The target is an HPr-rel-A system PqqD family peptide chaperone from the Telluria group.

Target sequence: MASSWRLVPGQALLHRGWDDAFVLYNDLSGDTHLLSDGAMAMLIALRDGDVTPDELAAPEVAELLATLRQLDLIEPC

Starting antibody Fv, with heavy (HC) and light (LC) chains each numbered sequentially: VH: EVQLQQSGPELVKPGASVKISCKTSGYKYKIRVMYWVKQSLGKSLEWIGGNLINLDFTTYKQFFKGKATLTVDKSSSTAYMELRSLTSEDSAVYYCARPLGFTNGAMIFWGQGTSVTVSS VL: DIVMTQSQKFMSTSVGDRVSVTCKSSQNINNYLAWYQQKPGQSPKALIYSASTLASGVPDHFTGSGSGTDFTLTISNVQSADLAEYFCQQYYDRVSTFGGGTKLEIK

In silico complex, binder last:
């Protein structure tokens, strides 16, 4: 189990919001992802160093982090 | 102990504007999301919109575009909703509410509500 | 928008009874469903989120069940303090919607 998380290096986080969700283009893989508000907010917070270890360890974000890892948007560090 | 403290009741005339504040205290992390909800007397709750704060993204239910303006002062952990061009249809109790951390939309924390009464 | 329907606007019950409040969504919302209690003159209080997860500090005689489109809030051993209105909410979409509410009355 990872003790912390970071964005996979080189992510540009090209994104657009619309009615129900955000669309993220993963410029490393070429994939397009449909992300929830929480998922997109987490990615931006990780990019900006704007999240604490306690927030990342919170039970309510565990599923969110697992999803982002499965999409290869974050990695353990 | 997290608290969302809203500004007090407003009694206003048709055509005026009001600005409601919602200050968070007791939360040890940065505020990520704030939503606003309308409840007219004897009616259900209506989602108005929200600020996705670290995304600098503001979203509105279509009906409330042009009626509501949602802003945030990050330094004071205070969210604001301005309602413009008030009519009797805008008389309601308005709540700020938000989820736990980075989760979606289940509103765990609620303000006490701000009554807005538009009288002719 | 996803429509949330609470077909019972009023329900009467007695202290000690078991009562079920129902909520149906117009499309699959997985488990992105919350239940709220609102007493007169008060703001809503979260009871259940994720369809069945009890919110912190909520008595365990509240139970949430269901997934997909059909959801139920069950109140076992009803107390006089449970006199309130109950709302469901979907948060599957960003534009969240609420049911019309069910007022629980004590006979």
């Amino acid at each position: 189990m990872a003790s912390s998380w970071r964005l996979v290096p080189g992510q540009a986080l090209l994104h657009r919001g619309w009615d129900d969700a955000f669309v993220l283009y993963n410029d490393l893989s070429g994939d397009t992802h449909l992300l929830s508000d929480g998922a997109m907010a987490m990615l931006i917070a990780l990019r900006d160093g704007d999240v604490t270890p306690d927030e990342l360890a919170a039970p309510e974000v565990a599923e969110l982090l697992a999803t982002l890892r499965q999409l290869d948007l974050i990695e353990p560090c | 102990e997290v608290q969302l403290q809203q500004s007090g009741p407003e009694l206003v005339k048709p055509g005026a504007s009001v600005k409601i504040s919602c200050k968070t205290s007791g939360y040890k992390y940065k505020i990520r999301v704030m939503y606003w909800v309308k409840q007219s007397l004897g009616k259900s709750l209506e989602w108005i919109g929200g600020n996705l704060i670290n995304l600098d993204f503001t979203t509105y239910k279509q009906f409330f575009k042009g009626k509501a303006t949602l802003t945030v002062d990050k330094s004071s952990s205070t969210a604001y909703m301005e309602l413009r061009s008030l009519t009797s249809e805008d008389s309601a109790v308005y709540y700020c509410a938000r989820p736990l951390g980075f989760t979606n939309g289940a509103m765990i924390f609620w303000g006490q509500g701000t009554s807005v009464t538009v009288s002719s | 928008d996803i429509v949330m329907t609470q077909s019972q606007k009023f329900m009467s019950t007695s202290v000690g009874d078991r009562v079920s409040v129902t909520c149906k969504s117009s499309q699959n919302i997985n488990n992105y469903l919350a239940w709220y209690q609102q007493k007169p003159g008060q703001s809503p209080k979260a009871l259940i989120y994720s369809a069945s997860t009890l919110a912190s500090g909520v008595p365990d005689h509240f139970t949430g069940s269901g997934s997909g489109t059909d959801f139920t809030l069950t109140i076992s051993n009803v107390q006089s303090a449970d006199l309130a209105e109950y709302f469901c909410q979907q948060y599957y979409d960003r534009v969240s919607t609420f049911g019309g509410g069910t007022k629980l009355e004590i006979k």

All structures here are modeled, so every effect on binding is a prediction, not a measurement.

## Trial 1: HC 103

We begin with HC T103R, replacing a threonine that rests against target Glu60. The variant ties with the starting design in silico and is set aside. Arginine hydrogen-bonds to the Glu60 backbone but forms no salt bridge, so its charge probably adds little.

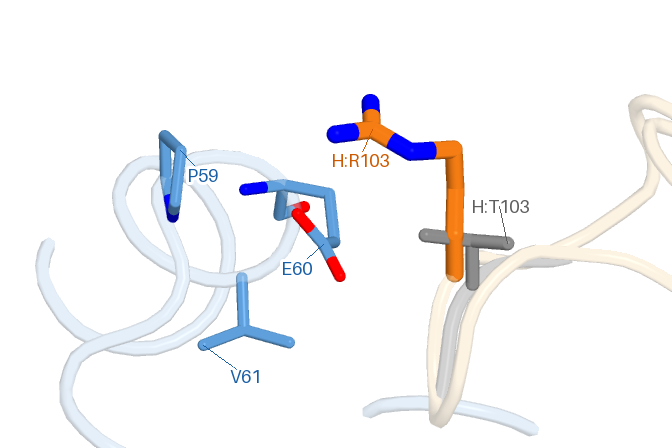
HC T103R near target Glu60, with the old side chain gray, the new one orange and target residues blue. Throughout, dashed lines are the polar contacts of just the one model drawn; the description keeps to bonds found in a majority of the models.

## Trial 2: Four loops

Next come HC Y29F, L55I and N104G, with LC D93T. Tyr29 touches target Asp54 and Glu55, Leu55 nestles among target Phe22, Met40, Ala41 and Ile44, and Asn104 grazes target Asp37 and Gly38. LC Asp93 has no stable partner.

In silico it is another draw, and the incumbent stays. Phe29 preserves its contacts, while Ile55 retains only target Phe22 and Ile44. Gly104 loses touch, and LC Thr93 brushes target Asp20.

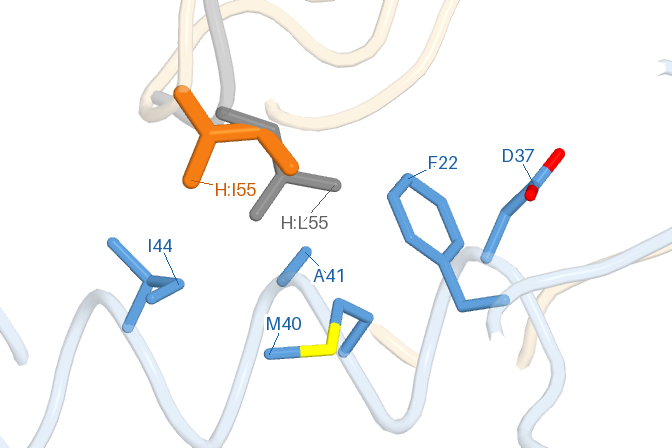
HC L55I beside target Phe22, Met40, Ala41 and Ile44.

## Trial 3: HC 29, 54, 103 and LC 93

This trial combines HC Y29S, N54V and T103R with LC D93S. Asn54 hydrogen-bonds to the backbone of target Ala41; the other positions start as described above.

The combination underperforms in silico. Val54 trades that bond for nonpolar contact with target Ala41 and Ile44, Ser29 disengages, and Arg103 only skims the surface. HC Leu52, Leu55 and Phe57 each lose a contact, suggesting that CDR-H2 sits less snugly.

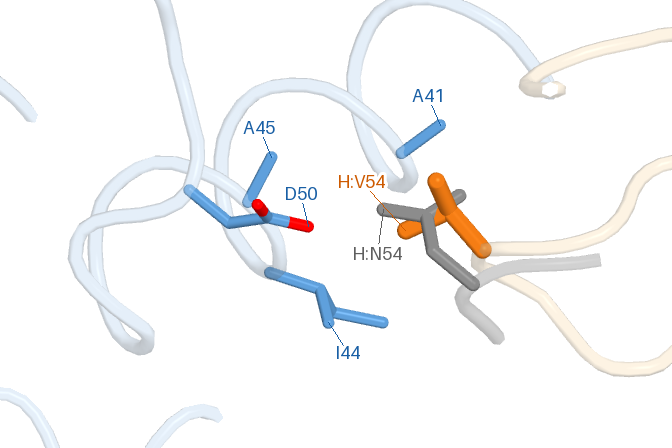
HC N54V beside target Ala41 and Ile44.

## Trial 4: HC 104

HC N104F replaces the CDR-H3 asparagine that grazes target Asp37 and Gly38. This mutation outperforms the incumbent in silico and is carried forward. The ring lies against target Asp37, Gly38 and Ala41. Glycine and alanine leave a helix face open, which a broad, flat side chain is likely well suited to cover.

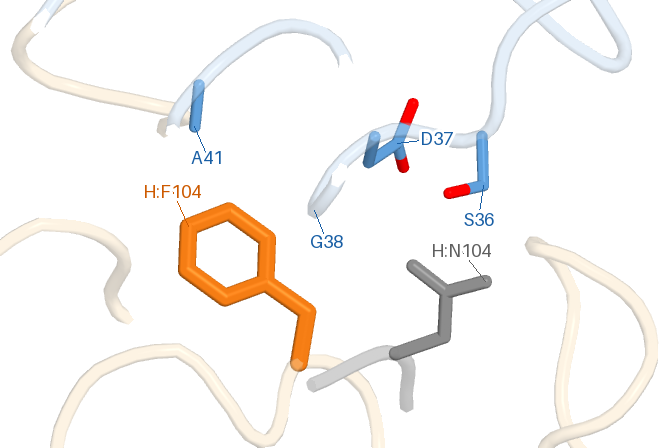
HC N104F beside target Asp37, Gly38 and Ala41.

## Trial 5: HC 30, 55, 102 and LC 94

Now take HC K30Y, L55M and F102Y, with LC R94V. Lys30 forms a salt bridge with target Asp50, Leu55 fills its hydrophobic patch, and Phe102 contacts target Ala41, Met42, Ala45, Val51 and Glu55. LC Arg94 pairs with target Asp37 and hydrogen-bonds to the Trp18 and Asp19 backbone.

The variant underperforms badly in silico, with no reliable placement on the target. Removing two salt-bridging residues is a plausible cause, though no mutation is isolated.

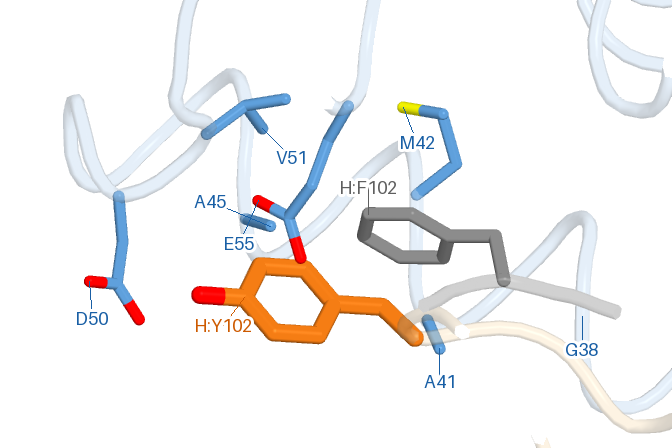
HC F102Y, laid onto the earlier design's pose, near target Met42, Ala45 and Val51.

## Trial 6: HC 55

HC L55I returns alone, replacing the leucine against target Phe22, Met40, Ala41 and Ile44. It underperforms by a wide margin in silico, and its binding mode is uncertain. Isoleucine branches closer to the backbone and may fit differently, yet trial 2 tolerated it, so the cost apparently depends on the surrounding residues.

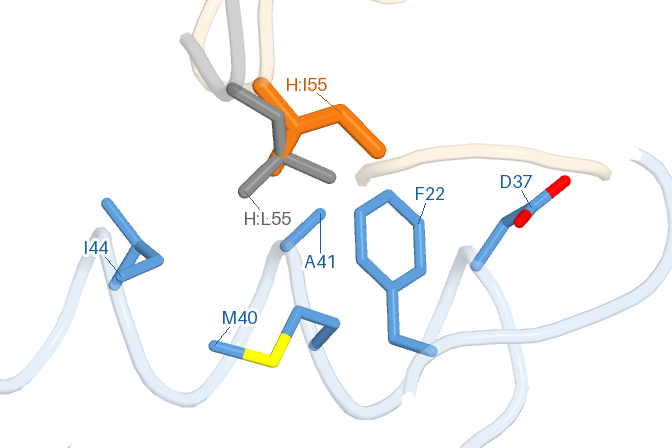
HC L55I with target Phe22, Met40 and Ile44.

## Trial 7: HC 29, 54, 57 and 102

Here we have HC Y29H, N54I, F57W and F102Y. Tyr29 touches target Asp54, Asn54 bonds to target Ala41, Phe57 covers target Gly17 and Phe22, and Phe102 lies by target Met42 and Val51.

In silico, the set heavily underperforms. Ile54 meets target Ala41 and Ile44, but His29 disengages and Trp57 leaves target Gly17. Tyr102 hydrogen-bonds to the target's Gly38 backbone while giving up Ala45 and Val51. The larger aromatics may unsettle the fit.

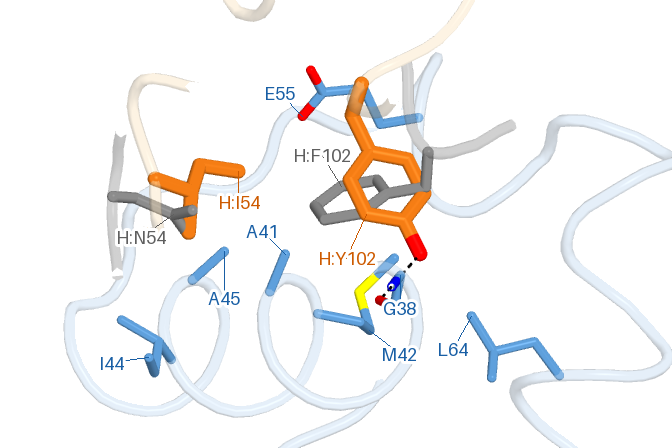
HC F102Y and N54I near target Gly38, Ala41, Met42 and Ile44.

## Trial 8: HC 32, 52, 57 and 100

The mutations are HC R32S, L52M, F57L and L100I. Arg32 forms salt bridges with target Asp50 and Glu55. Leu52 touches target Phe22 and Asp37, Phe57 covers target Gly17 and Phe22, and Leu100 grazes target Glu60.

This design underperforms in silico, and the antibody shifts position. Ser32 finds no partner, and neither Met52 nor Leu57 reaches target Phe22. Both charge pairing and aromatic packing probably suffer.

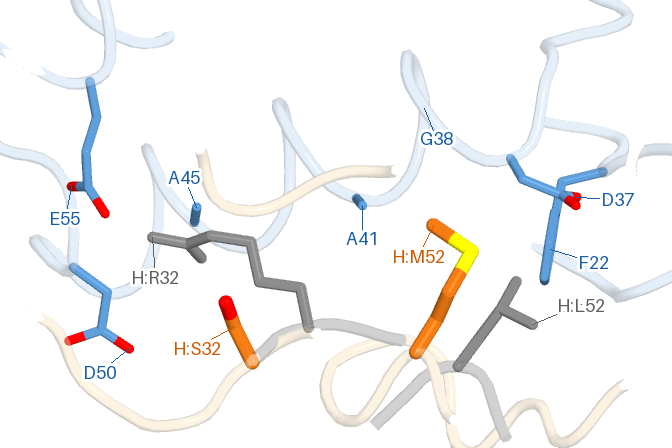
HC R32S and L52M near target Phe22, Asp37, Asp50 and Glu55.

## Trial 9: HC 30, 54, 57 and 102

Consider HC K30Y, N54R, F57K and F102Y, whose original residues engage target Asp50, Ala41, Phe22 and Met42, respectively. The result underperforms severely in silico, leaving no trustworthy geometry. The target is acidic, but these new positive charges would face largely nonpolar surface, while the lysine serving Asp50 disappears.

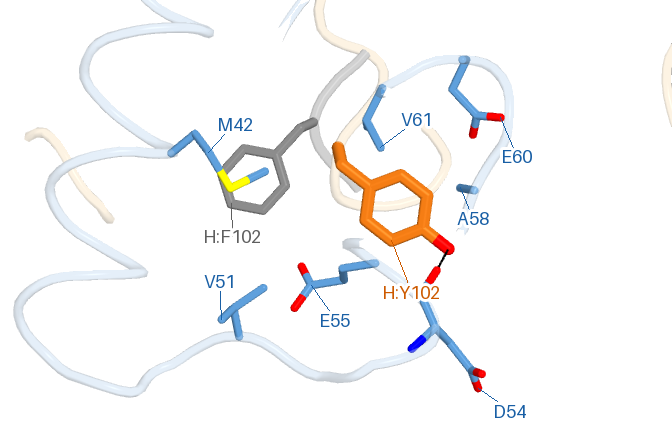
HC F102Y near target Met42, Val51 and Glu55.

## Trial 10: HC 32, 52 and LC 32, 94

We combine HC R32T and L52F with LC Y32Q and R94P. The arginines pair with target Asp50, Glu55 and Asp37. HC Leu52 touches target Phe22 and Asp37, and LC Tyr32 brushes target Glu63.

In silico the variant underperforms drastically, and its position cannot be assigned with confidence. Neither threonine nor proline can form a salt bridge, which may explain the loss.

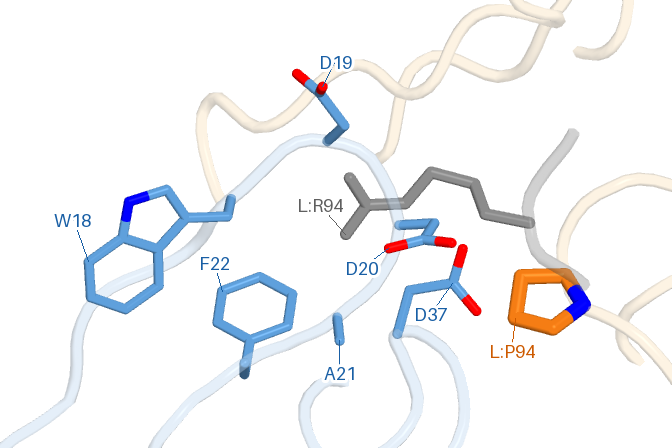
LC R94P near target Trp18, Asp19 and Asp37.

## Trial 11: HC 52

HC L52I alters the leucine against target Phe22 and Asp37. It runs level with the incumbent in silico and is not adopted. Isoleucine keeps both contacts, so either shape seems acceptable, although HC Lys65 loses a salt bridge to target Asp19.

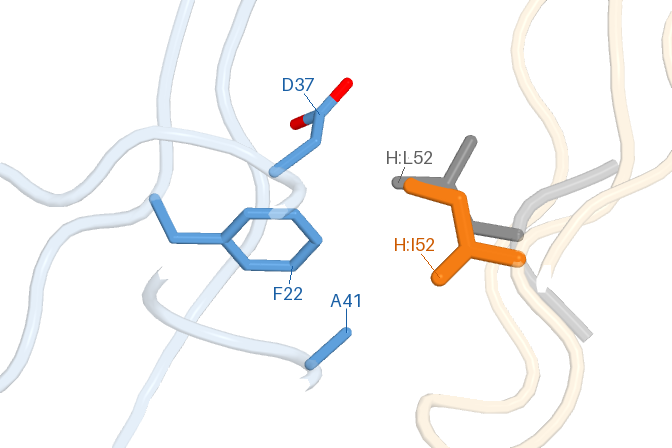
HC L52I beside target Phe22 and Asp37.

## Trial 12: HC 54

HC N54L replaces the asparagine bonded to target Ala41. The mutation underperforms in silico. Leucine touches target Ala41 and Ala45, but its packing apparently fails to repay the lost hydrogen bond. The HC Lys65 salt bridge also disappears.

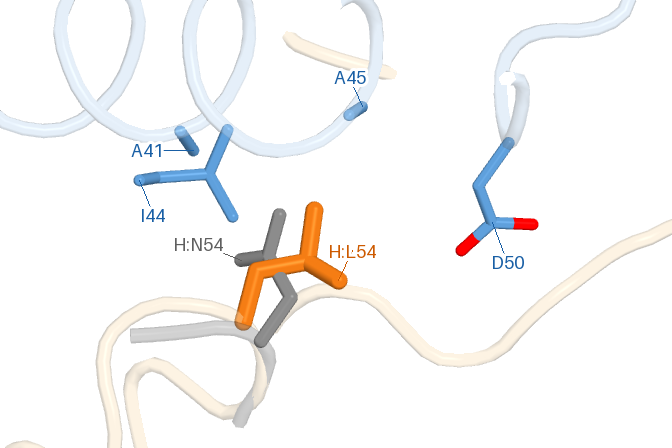
HC N54L beside target Ala41 and Ala45.

## Trial 13: HC 33, 52, 54 and LC 93

Next are HC V33A, L52I and N54I, with LC D93S. Leu52 touches target Phe22 and Asp37, and Asn54 bonds to target Ala41. Neither Val33 nor LC Asp93 makes lasting contact.

Together they outperform the incumbent in silico, and all four are kept. Ile54 lies against target Ala41 and Ala45, Ile52 retains only target Asp37, and the other two remain out of contact. Leu54 reached the same alanines, so contacts alone do not explain the gain. Loop shape, or removing a negative charge near an acidic target, might contribute.

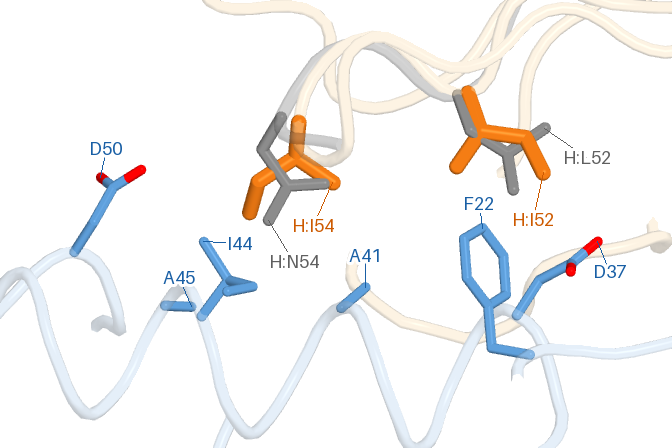
HC N54I and L52I near target Asp37, Ala41 and Ala45.

## Trial 14: HC 54, 55, 59 and 102

Now we try HC I54V, L55I, T59R and F102Y. Ile54 covers target Ala41 and Ala45, Leu55 and Phe102 occupy their hydrophobic patches, and Thr59 has no steady partner.

The design underperforms in silico. Val54 adds target Ile44, Ile55 keeps leucine's contacts, and Arg59 gains a salt bridge to target Asp37. However, Tyr102 loses target Ala45 and Val51, which may outweigh those additions.

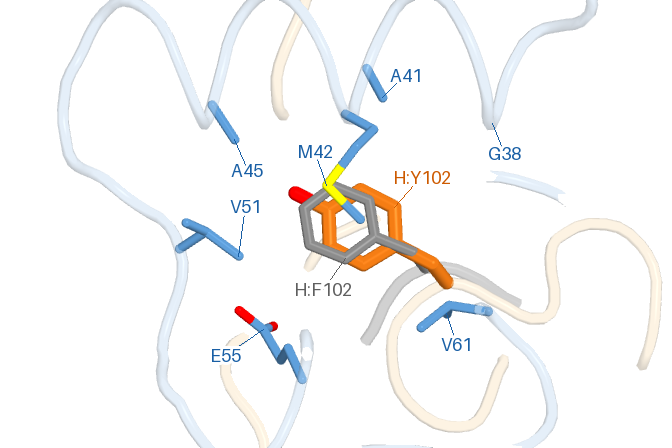
HC F102Y near target Met42, Ala45 and Val51.

## Trial 15: HC 32, 101, 102 and 104

This trial makes HC R32Q, G101Q, F102Y and F104D. Arg32 pairs with target Asp50 and Glu55, Gly101 grazes that glutamate, Phe102 lies by target Met42, and Phe104 covers target Asp37, Gly38 and Ala41.

In silico, it underperforms. Gln101 hydrogen-bonds to target Glu55, Asp104 bonds to target Ser36 and nearby backbone, and Tyr102 keeps its predecessor's contacts. The new bonds probably cannot replace Arg32's salt bridges and Phe104's ring.

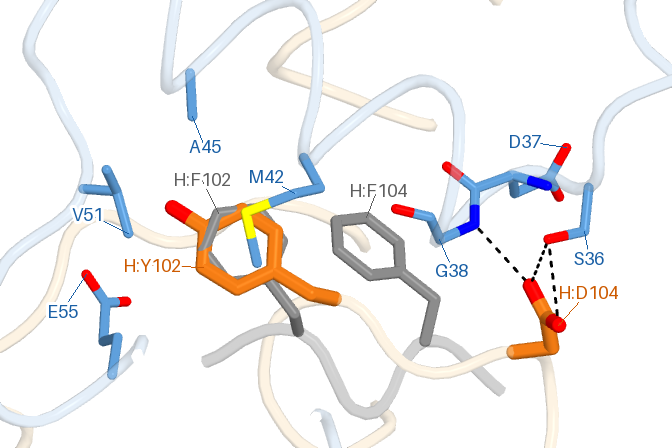
HC F102Y and F104D near target Ser36, Asp37, Gly38 and Met42.

## What the predictions favor

The best design comes from trial 13 and carries HC V33A, L52I, N54I and N104F with LC D93S. It far outperforms the start in silico, with moderate confidence in the modeled interface.

Final sequence: VH: EVQLQQSGPELVKPGASVKISCKTSGYKYKIRAMYWVKQSLGKSLEWIGGNIIILDFTTYKQFFKGKATLTVDKSSSTAYMELRSLTSEDSAVYYCARPLGFTFGAMIFWGQGTSVTVSS VL: DIVMTQSQKFMSTSVGDRVSVTCKSSQNINNYLAWYQQKPGQSPKALIYSASTLASGVPDHFTGSGSGTDFTLTISNVQSADLAEYFCQQYYSRVSTFGGGTKLEIK

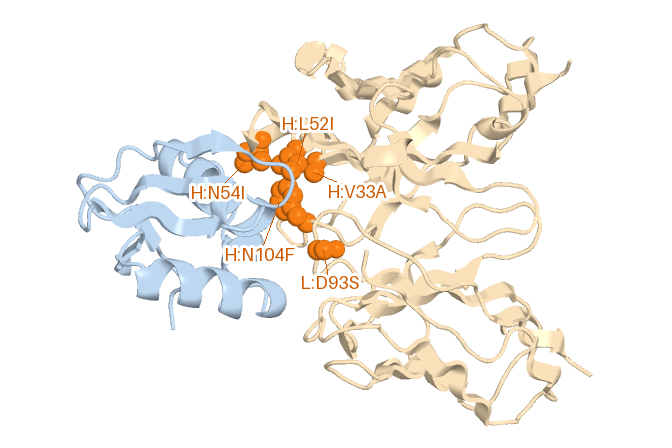
The final complex, target pale blue and binder pale orange, with side chains that differ from the start as orange spheres.

The predictions favor hydrophobic coverage of the target's helix around Ala41, flanked by positive charges. HC Phe104 over target Gly38 is the only gain traced to a single mutation. HC Phe102 suits the target's Met42 and Val51 patch, while HC Leu55 and Phe57 suit the surface around target Phe22. HC 52 accepts leucine or isoleucine, and isoleucine at HC 54 is supported only within the trial 13 combination.

Keep HC Lys30 and Arg32 facing target Asp50, with Arg32 also reaching Glu55, and keep LC Arg94 at target Asp37. Every variant replacing one of these, or carrying HC F102Y, underperforms in silico, though always alongside other mutations. Avoid HC L55I or N54L alone, and be wary of putting charges on the nonpolar patches.